Interviewer: The target is bacterial aspartate 1-decarboxylase: MLHQMMKAKLHRATISAADLNYEGSLTIDTDLLKASGIRPYERIYVYNVNNGERFETYAIEGEAGSGAIQLNGAAARKGMIGDFLIIVTYALCSDDEVDEHRPNVVLLNPDNTIKEIVK

The starting minibinder is: GAEALMKQLKNVYAYTEELKERVENGIKIDLEERVEGLKGVRKMARKRVKRFPENEEMQKVFKELKALLKETIELLKEKLQ

Modelled complex:
Amino acid sequence: MLHQMMKAKLHRATISAADLNYEGSLTIDTDLLKASGIRPYERIYVYNVNNGERFETYAIEGEAGSGAIQLNGAAARKGMIGDFLIIVTYALCSDDEVDEHRPNVVLLNPDNTIKEIVK
Amino acid sequence: GAEALMKQLKNVYAYTEELKERVENGIKIDLEERVEGLKGVRKMARKRVKRFPENEEMQKVFKELKALLKETIELLKEKLQ
């Protein structure tokens, strides 16, 4: 049996930019991608804390250390600058994997620096 | 680099201006959380701009962005009262 388990979370990422004219995606600072284990082009589920919008897209790399969280394309209609996002990805875990699975959870400050990595 | 940061600063300015316009037109938003987020955006931009102190155009753009962010935050705080 396969179980869909939370793999990674960026908690309360601040929207810093938007580009309506780019292909639909979410630009994420590469340091945050590495800290969370989210890969470029990985499917992500995004929840906007401020307005309750929920959507799915894929991650693309932003400049490392920039704090970039940019809504691209149609996603630019799903939030405004300064909104907080919860960004989640999932993995399929077998029965043999589920009990040892631990998600990568990264809590962010409003400037998108890392506040804490939850163990 | 500097060119990428300049594009990002102008992008942040444009979207902040859109937010300010929506608030002025009476659109209700989560005001307290938004103030916190905008302060985060300001801190993020300030830290990056410090890497290019001799870039006069960037310093001017950042000064304008700071003024817009300050104005937008003040408007949000007025709506909270």
């Amino acid at each position: 049996m396969l179980h869909q388990m939370m793999k990674a979370k960026l908690h309360r990422a601040t929207i810093s930019a938007a580009d309506l004219n780019y292909e639909g995606s979410l630009t994420i600072d590469t340091d945050l991608l590495k800290a969370s284990g989210i890969r470029p082009y990985e499917r992500i589920y995004v929840y906007n804390v401020n307005n309750g919008e929920r959507f799915e897209t894929y991650a693309i790399e932003g400049e490392a250390g920039s704090g970039a969280i940019q809504l691209n394309g149609a996603a630019a209609r799903k939030g405004m600058i300064g909104d907080f996002l919860i960004i989640v990805t999932y993995a399929l875990c077998s029965d043999d994997e589920v009990d040892e699975h631990r998600p990568n959870v990264v809590l962010l400050n409003p400037d998108n620096t890392i506040k804490e990595i939850v163990k | 680099g500097a060119e990428a940061l300049m594009k990002q600063l102008k992008n942040v300015y444009a979207y902040t201006e859109e937010l300010k316009e929506r608030v002025e037109n009476g659109i209700k938003i989560d005001l307290e959380e938004r103030v916190e987020g905008l302060k985060g955006v300001r801190k993020m931009a300030r830290k990056r701009v410090k890497r290019f102190p001799e870039n006069e155009e960037m310093q001017k753009v950042f000064k304008e962005l700071k003024a817009l962010l300050k104005e937008t935050i003040e408007l949000l705080k007025e709506k909270l009262q």

All structures and binding effects here are computed, not measured.

With binder mutations Glu36 to Lys and Gly37 to Val, where does the design land relative to the start?

Designer: Below it in the predictions, so the start remains our baseline. In the binder's second helix, Glu36 forms a salt bridge with target Arg12, and Gly37 lies against target Gly82 and Phe84. The variant has no reliable placement; charge reversal or crowding could be responsible.

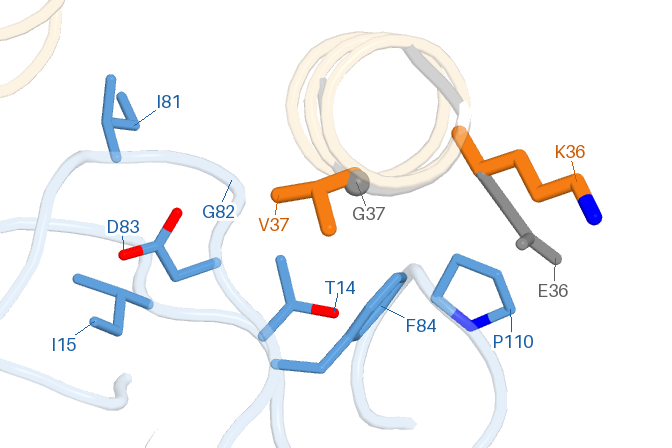
Gly37 to Val and Glu36 to Lys are overlaid on the baseline pose, with old side chains gray, new ones orange and target residues, including Gly82 and Phe84, blue. The close-ups each come from a single predicted structure, whose polar contacts are dashed; the discussion ignores those that don't recur across predictions.

Interviewer: Does Gly1 to Arg reduce the binder's affinity?

Designer: No, predicted affinity stays about the same. Either residue at the binder's tip only grazes target Glu63, so the added charge finds no firm partner. Gly1 stays.

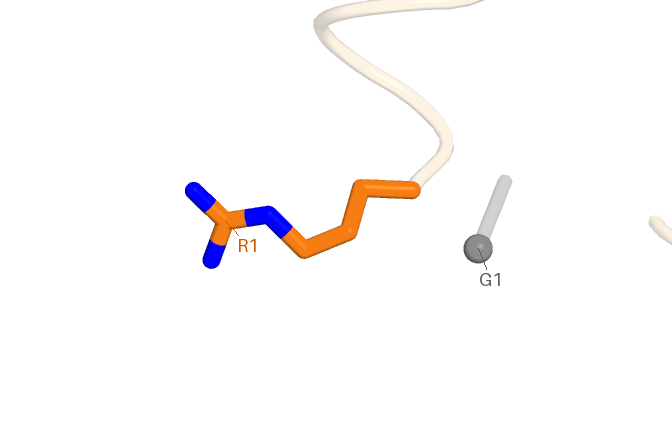
Gly1 to Arg is shown with no target residue close enough to draw.

Interviewer: Would you expect Val12 to Asn with Met44 to Arg to help engagement?

Designer: No, I'd expect them to hinder it, and neither is kept. Binder Val12 rests on target Ile81, while binder Met44 fits among target Ser16, Gly67 and Asn112. Both mutations make a nonpolar contact polar, which may spoil the fit, though the variant's placement is uncertain.

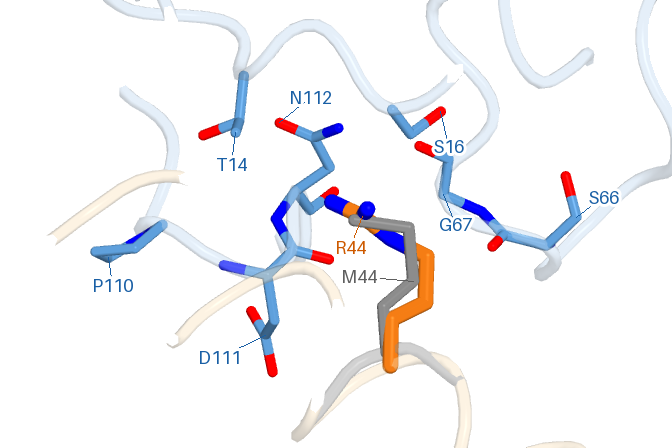
Met44 to Arg is overlaid on the baseline pose near target Ser16, Gly67 and Asn112.

Interviewer: Where does Asn11 to Met with Ile29 to Met land?

Designer: On par in the predictions, so the baseline holds. Binder position 11 loses its hydrogen bond to the target's Ala18 backbone, and loop position 29 loses a faint contact with target Met80. Neither interaction appears essential.

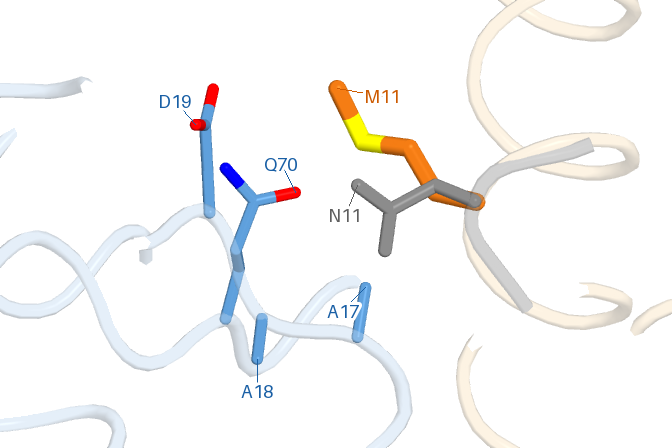
Asn11 to Met is shown with target Ala17, Ala18, Asp19 and Gln70.

Interviewer: Do Glu33 to Lys and Glu36 to Ala reduce affinity?

Designer: Yes, predicted affinity falls, and both are dropped. The two binder glutamates pair with target Arg12. Removing both and adding a positive charge plausibly turns attraction into repulsion, but there is no dependable structure to confirm it.

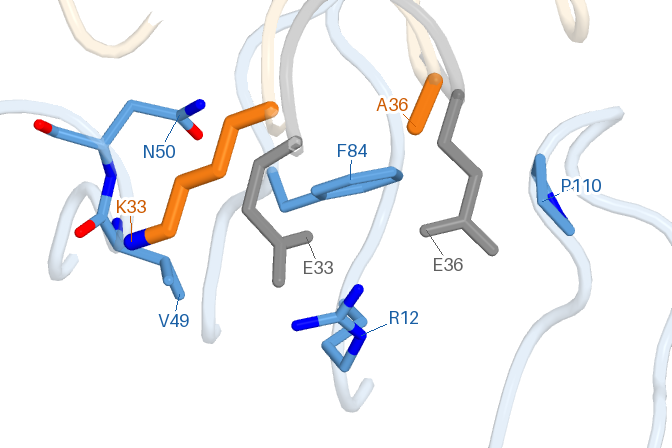
Glu33 to Lys and Glu36 to Ala are overlaid on the baseline pose near target Arg12 and Phe84.

Interviewer: Should Gly37 to Ala with Lys43 to Ile help engagement?

Designer: No, modelled engagement seems unaffected, so neither carries forward. The alanine's methyl fits against target Gly82 and Phe84, while isoleucine gives up the salt bridge to target Asp111. Elsewhere, binder Lys7 gains one with target Asp19. Gains and losses may cancel.

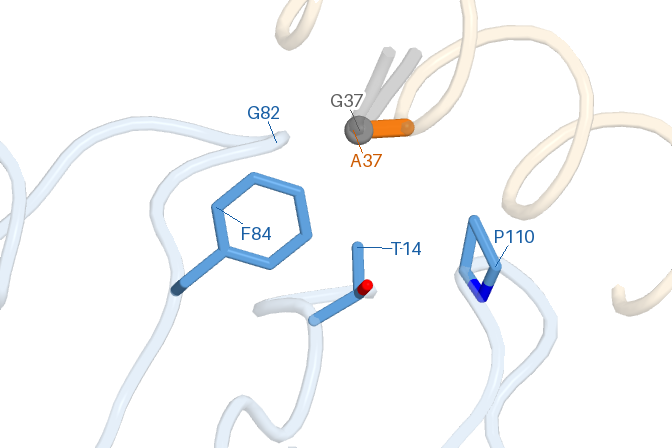
Gly37 to Ala is shown with target Thr14, Gly82, Phe84 and Pro110.

Interviewer: Where does Gly37 to Leu with Lys47 to Met land?

Designer: Below the baseline in the predictions, so both are discarded. Leucine may be too bulky where the helix approaches target Phe84. Binder Lys47 only brushes target Thr113, but with the variant's position unresolved, I can't exclude an effect from losing its charge.

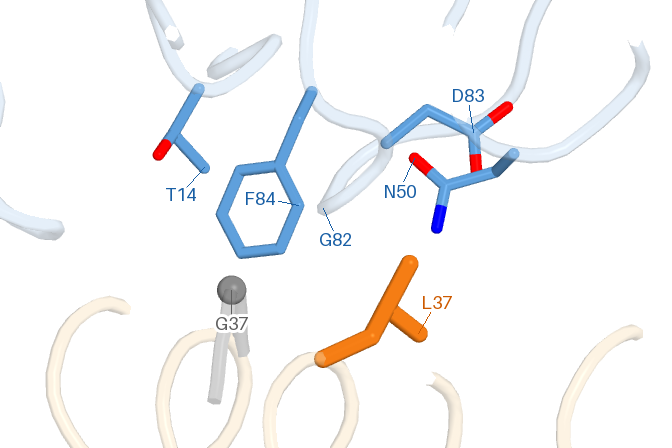
Gly37 to Leu is shown with target Thr14, Gly82 and Phe84.

Interviewer: Does Asn11 to Tyr reduce affinity?

Designer: No, computed affinity is about unchanged, and Asn11 stays. Tyrosine leans on target Ala18 in place of hydrogen bonding to it, while binder Leu19 and Leu38 lose their packing against target Ile81. This first-helix position seems to tolerate bulk without profiting from it.

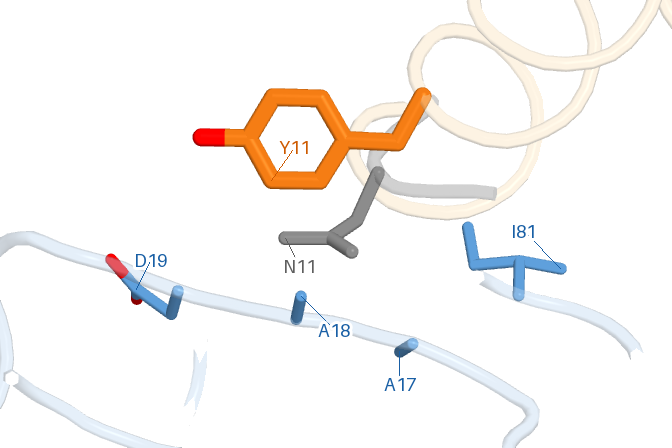
Asn11 to Tyr is shown with target Ala17, Ala18, Asp19 and Ile81.

Interviewer: Would you expect Tyr15 to Val with Gly40 to Val to help?

Designer: No, they are predicted to hinder engagement, so the baseline stands. Binder Tyr15 rests on target Ala18, and binder Gly40 skims target Pro110 and Asp111. Valine branches near the backbone and suits helices poorly, so either mutation could hurt. No convincing complex emerges to separate them.

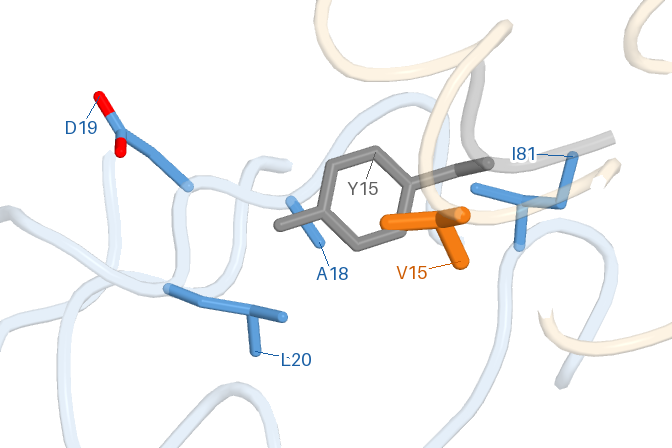
Tyr15 to Val is shown with target Ala18, Asp19, Leu20 and Ile81.

Interviewer: Where does Arg34 to Gln land?

Designer: Far above the baseline in the predictions, and it becomes the new one. In the second helix, arginine lies against target Met80 and forms a salt bridge with target Asp83. Glutamine keeps arginine's hydrogen bond to the target's Ile81 backbone and also hydrogen bonds to target Asn50 and Asp83. Binder Ile27 now packs against that methionine. A shorter amide that both donates and accepts hydrogen bonds probably suits this polar site better.

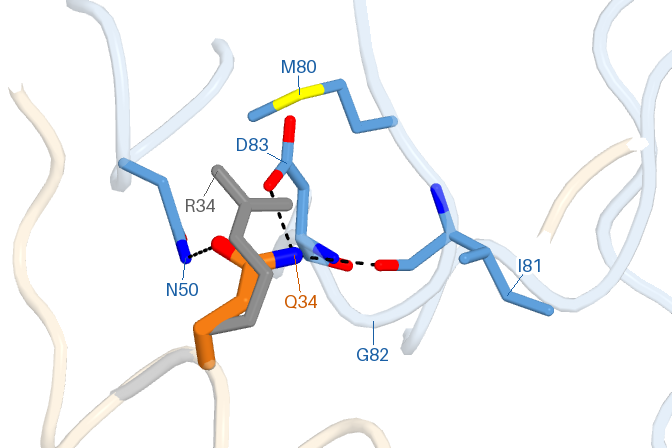
Arg34 to Gln is shown with target Asn50, Met80, Ile81 and Asp83.

Interviewer: Do Asn11 to Tyr and Met44 to Arg reduce affinity?

Designer: Yes, predicted affinity drops sharply, and neither is kept. The variant cannot be placed reliably. Tyr11 alone is neutral on the earlier baseline, while both designs with Arg44 fare worse. I infer that the niche by target Ser16 and Gly67 prefers uncharged methionine, despite target Asp111 nearby.

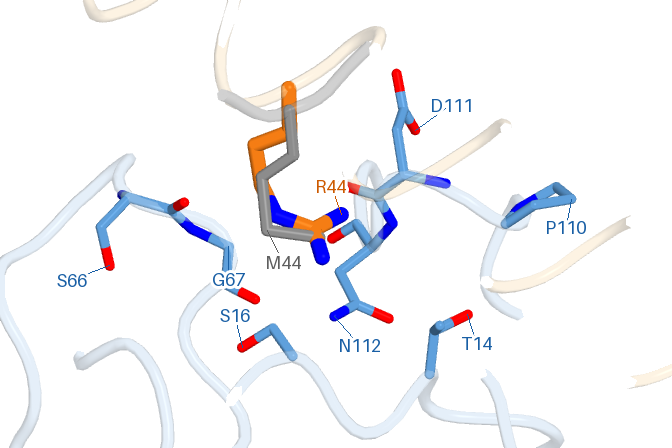
Met44 to Arg is overlaid on the baseline pose near target Ser16, Gly67 and Asp111.

Interviewer: Should Val12 to Thr with Tyr15 to Ser help engagement?

Designer: Yes, they are predicted to help, and both join the baseline. Threonine, similar in shape to valine, touches target Ile81 and adds a hydrogen bond to the target's Ser16 backbone. Serine gives up tyrosine's broader packing and its bond to the target's Gly79 backbone, but bonds to the target's Ala18 backbone as binder Asn11 lets go. Small hydroxyl side chains seem to suit this exposed backbone, though neither mutation can be credited alone.

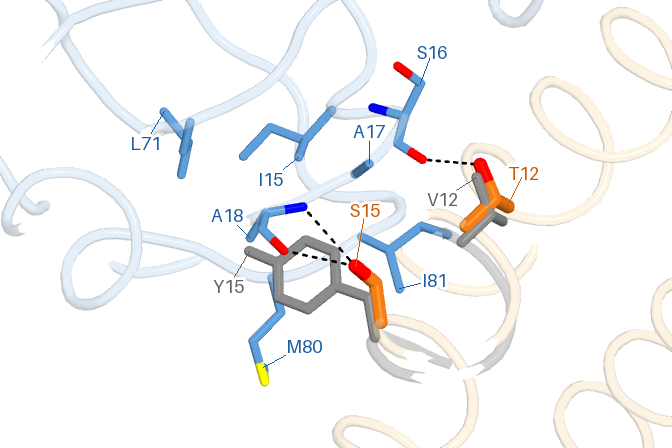
Val12 to Thr and Tyr15 to Ser are shown with target Ser16, Ala17, Ala18 and Ile81.

Interviewer: Where does Glu36 to Gln with Val41 to Ser land?

Designer: Far below the baseline in the predictions, so both are dropped. Glutamine removes a charge facing target Arg12, and serine removes a hydrophobic partner for target Ile81. Either loss could matter, and the new contacts are too uncertain to read.

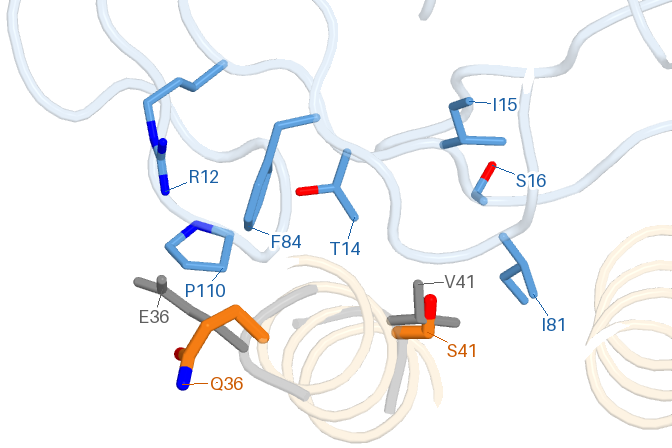
Val41 to Ser and Glu36 to Gln are overlaid on the baseline pose near target Arg12, Ile81 and Phe84.

Interviewer: Do Leu19 to Phe and Leu38 to Asp reduce affinity?

Designer: Yes, the predicted loss is large, so the leucines stay. They reach target Ile81 from separate helices. Aspartate would probably bury a charge there, and phenylalanine might crowd target Met80, but no trustworthy arrangement emerges to tell which matters.

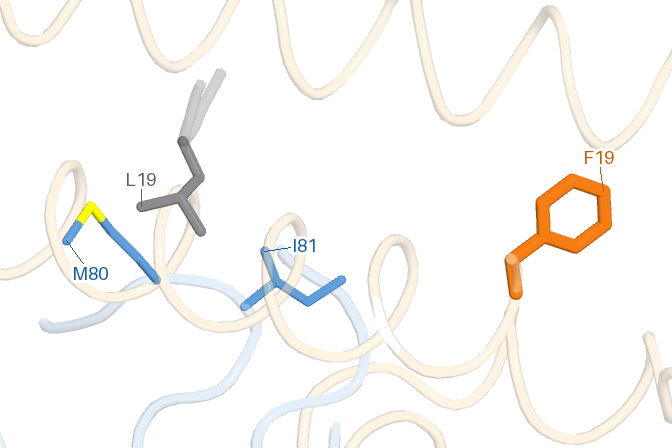
Leu19 to Phe is overlaid on the baseline pose near target Met80 and Ile81.

Interviewer: Would you expect Lys47 to Arg with Arg48 to Ile to help?

Designer: Yes, I'd expect better engagement, and both carry forward. Binder Lys47 by now has a salt bridge with target Asp111; arginine keeps it and adds a hydrogen bond to that residue's backbone. Isoleucine surrenders the salt bridge to target Glu63, but binder Leu5 settles against that glutamate, and binder Gln8 hydrogen bonds to target Ser66. The benefit could come from either mutation, perhaps partly through a better-seated first helix.

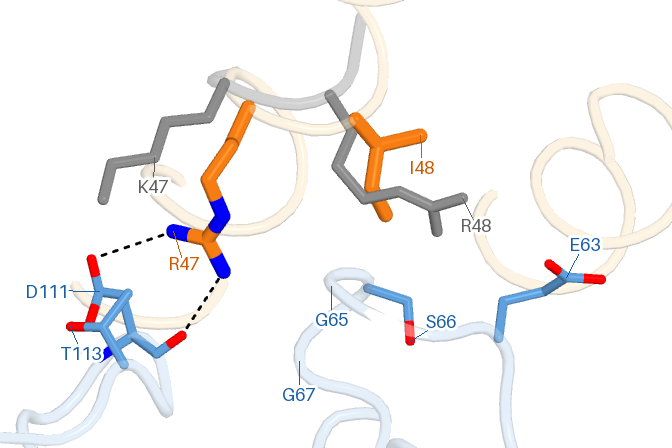
Lys47 to Arg and Arg48 to Ile are shown with target Glu63, Ser66 and Asp111.

Interviewer: Where does Glu36 to Lys with Ile48 to Leu land?

Designer: On par in the predictions, leaving the baseline unchanged. Lysine puts a like charge beside target Arg12 but still lies against target Phe84, and leucine makes fuller contact with target Ser66. The Glu36 salt bridge seems dispensable here, perhaps because binder Glu33 remains. That shifts suspicion for the earlier losses toward the accompanying mutations at 33, 37 and 41.

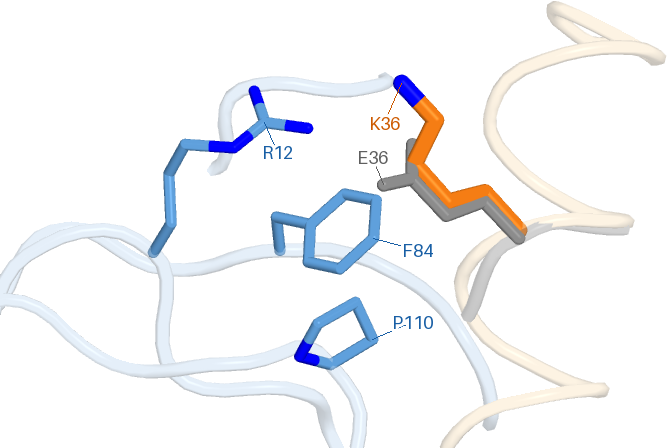
Glu36 to Lys is shown with target Arg12, Phe84 and Pro110.

Interviewer: Do Gly1 to Arg and Gly37 to Val reduce affinity?

Designer: Yes, computed affinity falls steeply, and neither is kept. Valine gains packing against target Thr14, Gly82 and Phe84, yet binder Gln34 loses its hydrogen bond to target Asp83, and binder Glu36 its bridge to target Arg12. Valine probably wedges the helix out of position. Arg1 alone is neutral on the starting baseline, although here a backbone hydrogen bond to target Glu63 is lost with it.

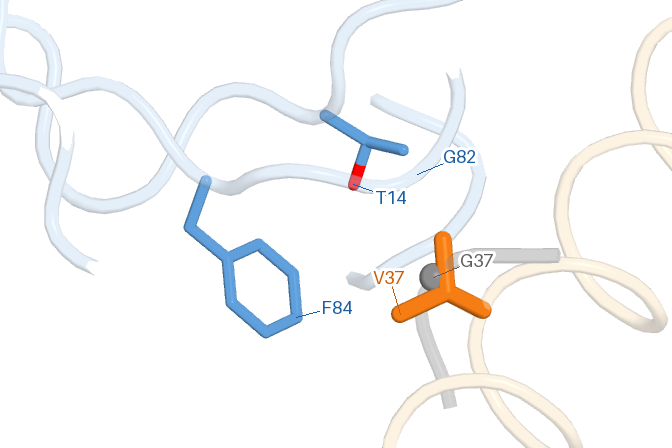
Gly37 to Val is shown with target Thr14, Gly82 and Phe84.

Interviewer: Which design is best overall?

Designer: The one combining Val12 to Thr, Tyr15 to Ser, Arg34 to Gln, Lys47 to Arg and Arg48 to Ile. It is predicted to be far better than the start, with a confidently modelled interface: GAEALMKQLKNTYASTEELKERVENGIKIDLEEQVEGLKGVRKMARRIVKRFPENEEMQKVFKELKALLKETIELLKEKLQ

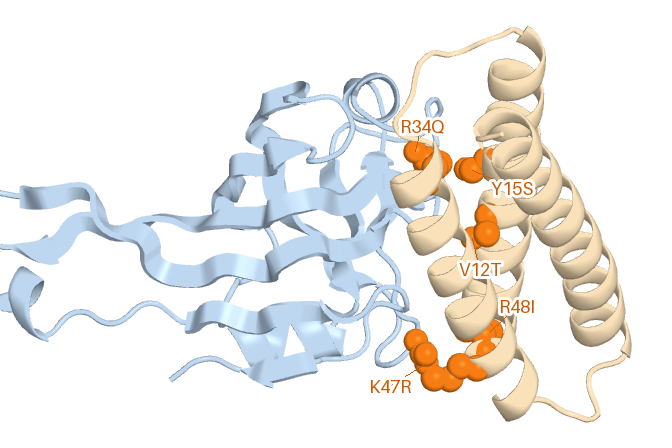
The whole complex shows the target in pale blue and the binder in pale orange, with side chains that differ from the start as orange spheres.

Interviewer: What does this target want from a binder?

Designer: The predictions favor compact hydrogen-bonding side chains, most clearly Gln34 facing target Asn50, Asp83 and the Ile81 backbone, along with Thr12 and Ser15 together facing the target backbone at Ser16 and Ala18. They favor keeping hydrophobic Leu19, Leu38 and Val41 around target Ile81, and Met44 beside target Ser16 and Gly67. At the edges, they favor an acidic partner such as Glu33 for target Arg12, and Arg47, introduced with Ile48, for target Asp111.

Binder position 37 does best kept tiny, as glycine or alanine, whereas position 11 is forgiving. Judging from paired mutations, the predictions discourage bulk at 37, arginine at 44, polar replacements at 38 or 41, and removing both glutamates that face target Arg12.